The target, a UvrB interaction domain-containing protein from an Actinomycetota bacterium, has the sequence: MKAKLAGFISLSETTQLALEQSEVALITASPVLPFLIHERSKKAPQLVITHSSSSASEIALQLSELVDQVAEFPAWESLPHERLSPNSDTVARRIDTLINLDKARVVVTTARALLQPINKEIFEMPMLSIESGRQQNFSELIQELTHRAYSRVDMVERRGDFAVRGGIIDLFPPLAEHPVRVEFFGDEIEEIKYFEVSDQR

The starting design, a 78-residue minibinder, has the sequence: MSEEEKELEEAIEEFEEVEDLLNSPDGFDEEEEDEDESEEERLMRELLRIMREGRFEILIIEEDEDGRLIVRRLRRRR

This is the structural model for those sequences.
Amino acid sequence: MKAKLAGFISLSETTQLALEQSEVALITASPVLPFLIHERSKKAPQLVITHSSSSASEIALQLSELVDQVAEFPAWESLPHERLSPNSDTVARRIDTLINLDKARVVVTTARALLQPINKEIFEMPMLSIESGRQQNFSELIQELTHRAYSRVDMVERRGDFAVRGGIIDLFPPLAEHPVRVEFFGDEIEEIKYFEVSDQR
Amino acid sequence: MSEEEKELEEAIEEFEEVEDLLNSPDGFDEEEEDEDESEEERLMRELLRIMREGRFEILIIEEDEDGRLIVRRLRRRR
Repeated sequence: MKAKLAGFISLSETTQLALEQSEVALITASPVLPFLIHERSKKAPQLVITHSSSSASEIALQLSELVDQVAEFPAWESLPHERLSPNSDTVARRIDTLINLDKARVVVTTARALLQPINKEIFEMPMLSIESGRQQNFSELIQELTHRAYSRVDMVERRGDFAVRGGIIDLFPPLAEHPVRVEFFGDEIEEIKYFEVSDQR
Repeated sequence: MSEEEKELEEAIEEFEEVEDLLNSPDGFDEEEEDEDESEEERLMRELLRIMREGRFEILIIEEDEDGRLIVRRLRRRR
């Protein structure tokens, strides 16, 4: 373990020298890449552009073990039968990265993600309107969130998530600063309040 | 042509487009902002401006035909 790690660090240093002198370096072993990026992030924030979403996710995962504040900027996907409506989770992840850009030490993305236009259709949909004291069918709200491409999870952590627990629906709207907790009594919304992801309160 | 070869060719073209975008003297025309512009669109314009200003070092990760990784540092024009 230690000998292999020292070997990767040494290869990273050689690669760093090549990048400084020629702007191009060949990575002789793929595990060297995250160590190289980590060392460079100490000098300046890094934007890493790869050719595919799977490569971007793999690199980001590897980097998260070495670097605090690694973010992904994913490409949204177009399905053949859809009218270019991206997944709400993907849109939320793009927004989250953009909002926290000043904090990121490394951002991992693809060329496609940087070239894609922002999908106005999702942001121009009628706002999901919920008000305390309003009649709202509990199951219909869940269906509406699913229709708007929210992801159902056990615990809301990211924009585009929602969670259902008893008579409570938590959701994190893509453009909101905080997630929202909606408490139902039957089909009446009894209370709406913001809460923090960090302590779920 | 295999699906893998198609993806590589598309990636090369997309990398070239990103380089052109970042090295253009005027990557964004601020006078063409839409009054109905969404928050994400504003944030994306901000990202592109930050990339052009050199706040980030930009690394492009390419793969050769043997599957070896090539790291290229992108330079931007001032």

The site combines exposed strand edges with a largely hydrophobic surface. The binder's first strand pairs with the target backbone from Pro45 to Ile49, and its second runs along target Glu23 to Ile27. Two binder helices cover target Phe73, Leu98, Leu114 and Leu115, with salt bridges nearby. All structures and effects described here come from computation, not experiment.

The first design, Val18→Ala, comes out behind the start in the prediction. Valine, in the binder's first helix, rests against target Ala111, Leu114 and Leu115, whereas alanine keeps no steady contact and the binder shifts. A methyl group is probably too small for this hydrophobic patch.

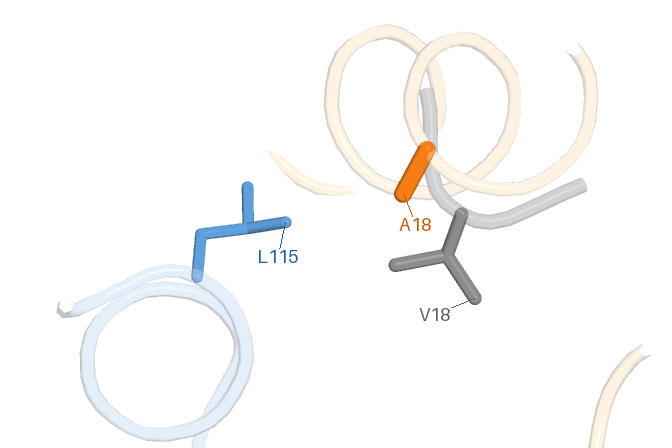
Val18→Ala beside target Leu115, with the old binder overlaid on the new pose, the old side chain gray, the new orange and the target blue. Throughout, dashed lines are the polar contacts of just the one model drawn; the description keeps to bonds found in a majority of the models.

With Glu41→Trp and Arg72→Leu, the binder is less likely to bind, by the model. In the second helix, position 41 trades a salt bridge to target Lys120 for contact with Leu115; in the second strand, position 72 moves from target Val24 to Ala25. The pose also shifts, and neither edit can be blamed alone.

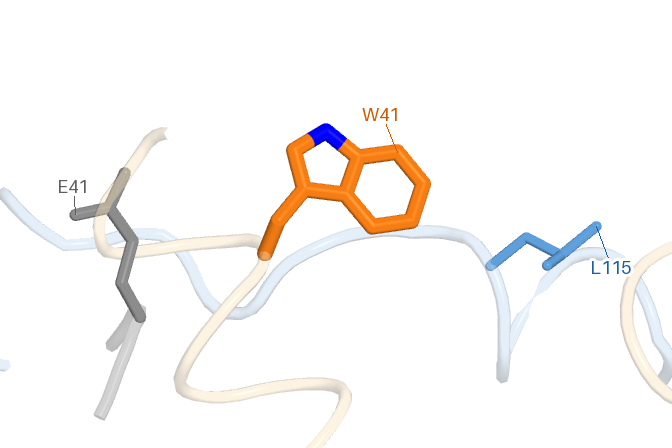
Glu41→Trp near target Leu115, with the old binder overlaid.

Glu57→Asp, in the first strand, leaves the prediction about level. The shorter acid no longer lies against target Arg40 and Gln46, but keeps its salt bridge to the former and all its hydrogen bonds, which may be sufficient here.

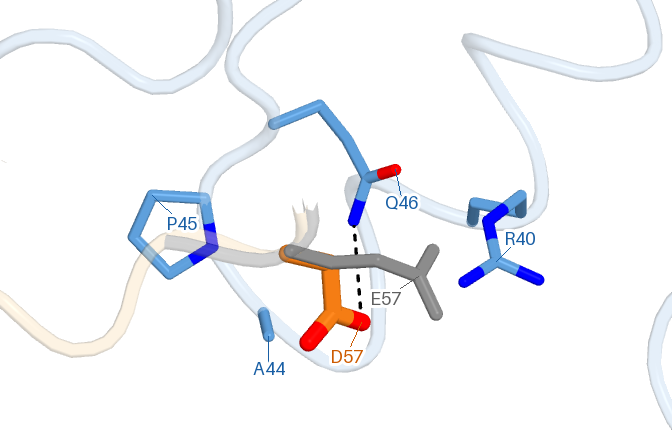
Glu57→Asp with target Arg40, Ala44, Pro45 and Gln46.

The Glu14→Tyr design is about as likely to bind as the start, by the model. This first-helix position still touches target Arg112 and Leu115. A new hydrogen bond to the backbone of target Pro174 may offset the lost salt bridge to Arg112.

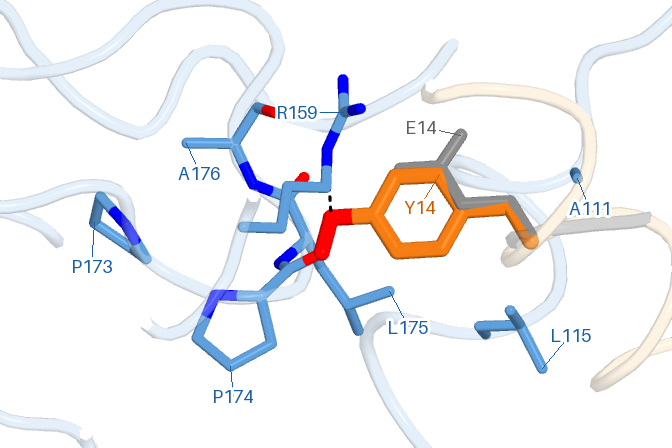
Glu14→Tyr near target Leu115 and Pro174, with the old binder overlaid.

Together, Glu57→Lys and Ile58→Ser come out behind in the prediction. Lysine preserves the strand's backbone pairing but loses the salt bridge to target Arg40 and the hydrogen bond to Gln46. Serine only grazes target Leu47, where isoleucine meets both Leu47 and Ile49. The reversed charge, the reduced hydrophobic contact or both could be responsible.

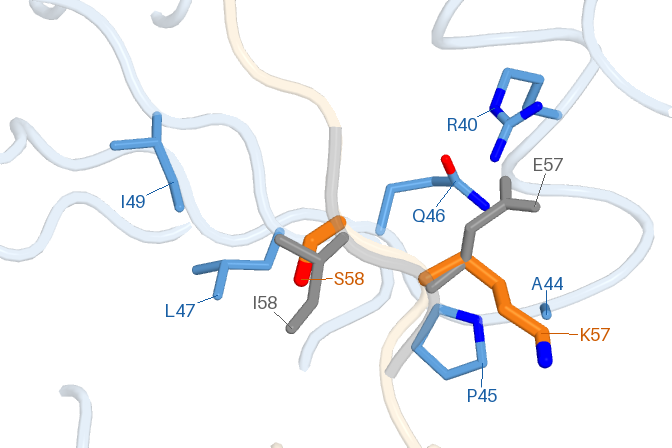
Glu57→Lys and Ile58→Ser with target Arg40, Gln46, Leu47 and Ile49.

Leu47→Tyr, in the binder's second helix, makes little difference to the prediction. The ring keeps leucine's contacts with target Leu98 and Leu101 and also reaches Leu114, suggesting spare room but little reward for filling it.

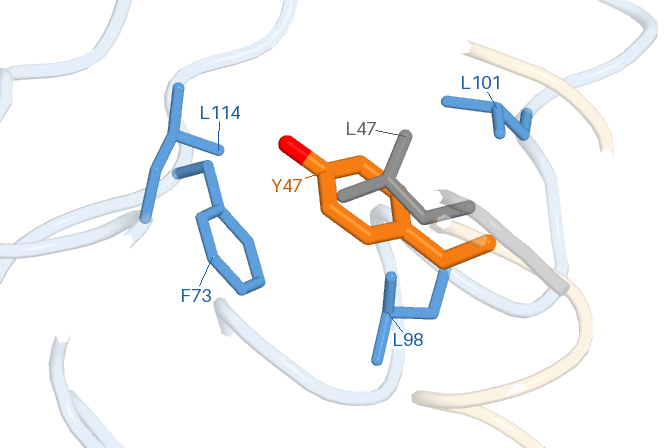
Binder Leu47→Tyr among target Phe73, Leu98, Leu101 and Leu114.

By the model, Ile61→Trp makes the design less likely to bind. Isoleucine, in the first strand, sits against target Leu33, Val48 and Thr50. Tryptophan loses Val48 and extends to target Ser55 and Ile59, with its backbone hydrogen bond intact. The bulky ring probably fits less well despite its longer reach.

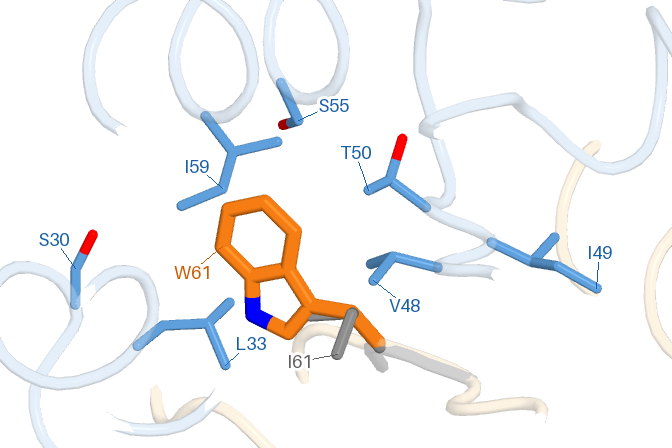
Ile61→Trp with target Leu33, Val48, Thr50, Ser55 and Ile59.

Glu41→Ser with Ile61→Leu comes out roughly even in the prediction. Serine gives up the salt bridge to target Lys120 and just brushes Pro117, so that bridge appears dispensable. Leucine, similar to isoleucine in size and hydrophobicity, retains target Leu33, Val48 and Thr50.

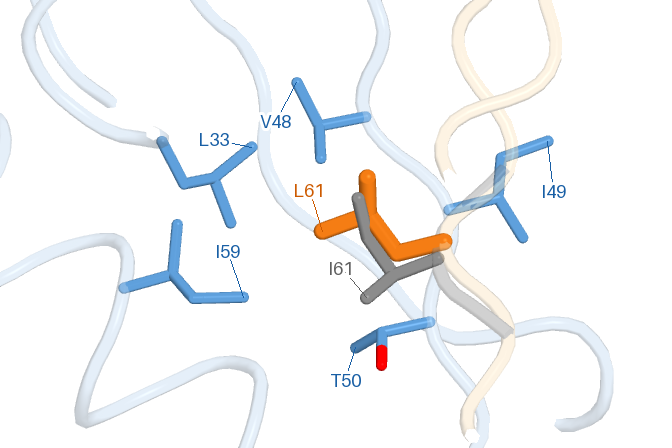
Ile61→Leu with target Leu33, Val48 and Thr50, with the old binder overlaid.

Ile61→Asp puts the design behind in the prediction. Aspartate keeps target Leu33, Thr50 and the backbone bond to Ile49 but, like tryptophan, loses Val48. Placing a charge in these largely nonpolar surroundings is probably an added cost.

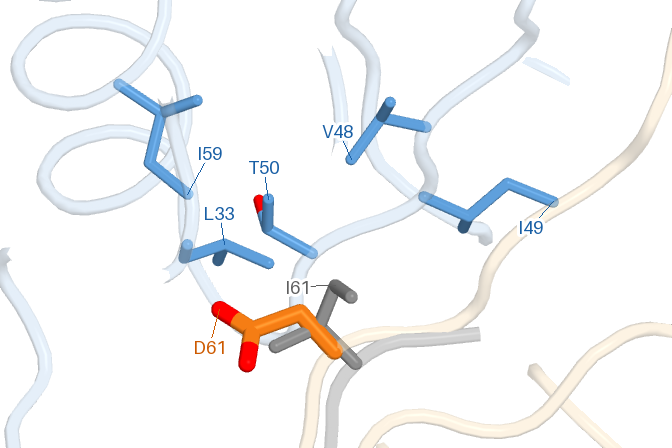
Ile61→Asp with target Leu33, Val48, Ile49 and Thr50.

Ile60→Phe, also in the first strand, comes out ahead in the prediction. Both side chains touch only target Ile49, so the contacts do not explain the gain, though the ring may cover that residue more fully. This replaces the start as the best design so far, and Phe60 is carried forward.

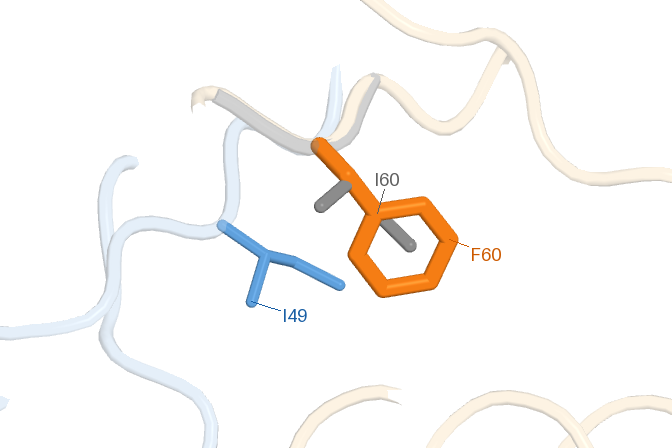
Ile60→Phe against target Ile49.

Adding Arg75→Gln leaves the prediction about level with the best design so far. In this loop, arginine scarcely reaches target Glu23, while glutamine lies against it and forms a hydrogen bond. Such a bond may merely replace one to water, and the edit is not kept.

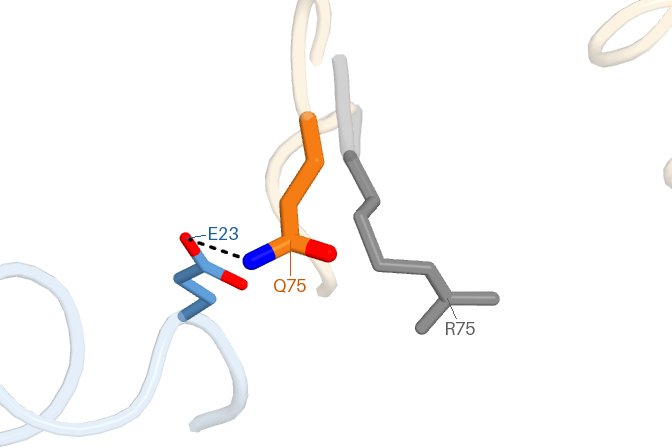
Arg75→Gln beside target Glu23.

A design with Ile58→Met and Ile61→Gln is less likely to bind, by the model. Methionine keeps target Leu47 but loses Ile49, and polar glutamine loses target Val48. This fits a preference for branched hydrophobic residues along the strand, although the two effects cannot be separated.

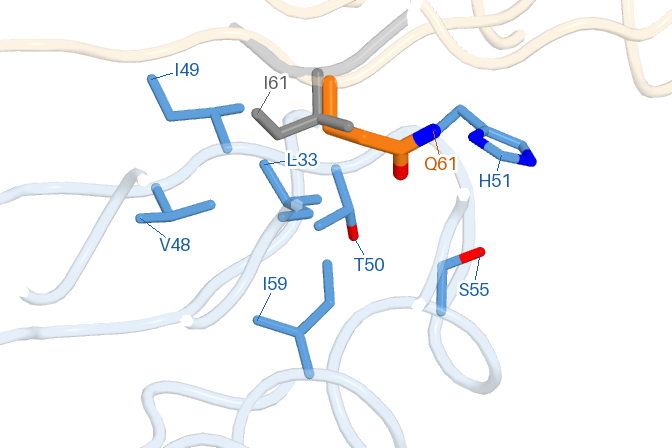
Ile61→Gln with target Leu33, Val48, Thr50 and Ile59.

The prediction hardly moves with Glu17→Met and Glu41→Lys. Methionine, in the first helix, touches target Leu115 just as glutamate does. Lysine forfeits the salt bridge to target Lys120 and finds no lasting partner, again suggesting that the bridge matters little. Neither edit is kept.

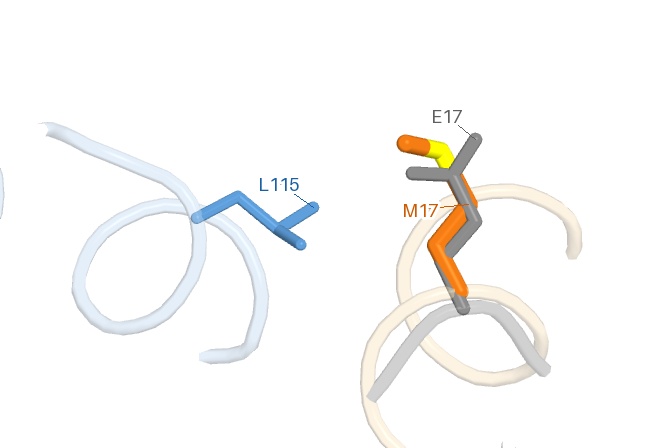
Glu17→Met beside target Leu115.

Leu59→Phe with Arg72→Ser is about as likely to bind as the best design so far, by the model. Leucine contributes only backbone pairing, to which phenylalanine adds contacts with target Leu19 and Ile37. Serine touches target Ala25 instead of Val24. The effects may be small or may cancel, and the pair is not retained.

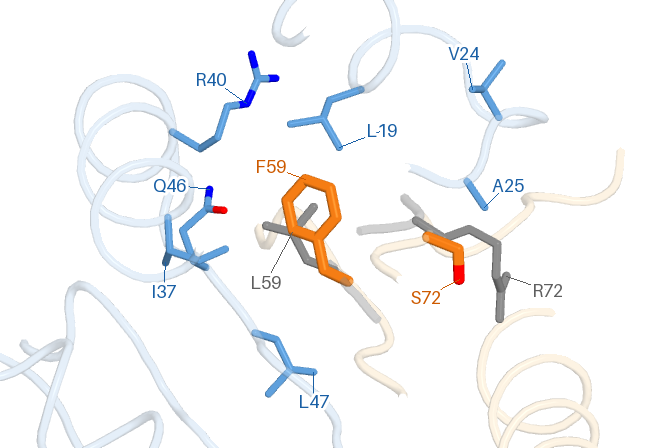
Leu59→Phe and Arg72→Ser near target Leu19, Val24, Ala25 and Ile37, with the old binder overlaid.

Val18→Leu with Met44→Gln comes out ahead in the prediction. Leucine keeps target Ala111, Leu114 and Leu115 and adds Ile49, plausibly filling the patch that alanine fails to reach. In the second helix, methionine lies against target Phe73, Leu114 and Ile118; glutamine instead hydrogen-bonds to the Leu114 backbone and touches Leu115 and Pro117. Binder Glu40 also gains a backbone hydrogen bond to target Ile118. Both edits are kept, and neither can be credited alone.

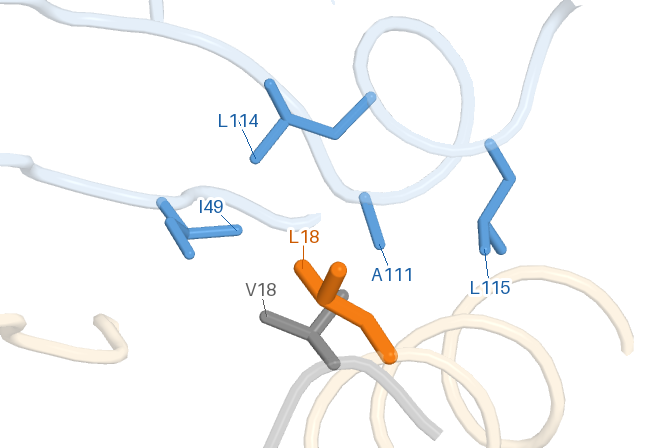
Val18→Leu among target Ile49, Ala111, Leu114 and Leu115.

The best design overall carries Val18→Leu, Met44→Gln and Ile60→Phe and is far more likely to bind than the start, by the model, with a confidently predicted interface. Its sequence is: MSEEEKELEEAIEEFEELEDLLNSPDGFDEEEEDEDESEEERLQRELLRIMREGRFEILFIEEDEDGRLIVRRLRRRR

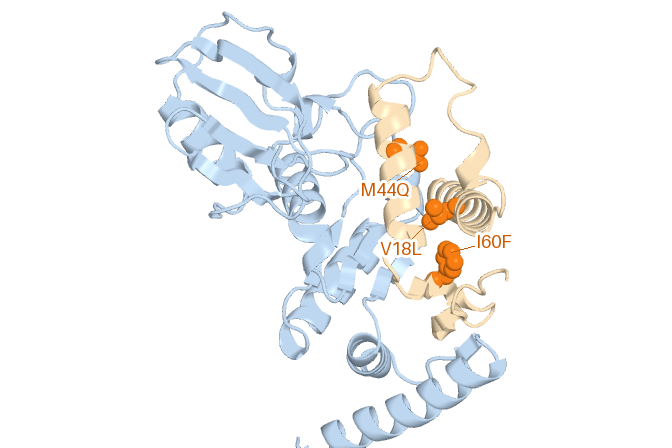
The final complex, with the target pale blue, the binder pale orange and the changed side chains as orange spheres.

The predictions favor a binder that pairs a strand with target Pro45 to Ile49 and surrounds it with well-fitted hydrophobic side chains. On that binder strand, they favor phenylalanine at 60, isoleucine or leucine at 61 to reach target Val48, and probably isoleucine at 58 and an acid at 57 facing target Arg40. In the helices, they favor leucine at 18 together with glutamine at 44, both against target Leu114 and Leu115. Binder Phe15, Phe56 and Val71 also make broad contacts but remain untested.

Binder positions 14, 17, 41, 47, 59, 72 and 75 each tolerate at least one substitution without clear gain. The changes to avoid, by the model, are alanine at 18, tryptophan or aspartate at 61, and the pairs Lys57 with Ser58, Met58 with Gln61, and Trp41 with Leu72.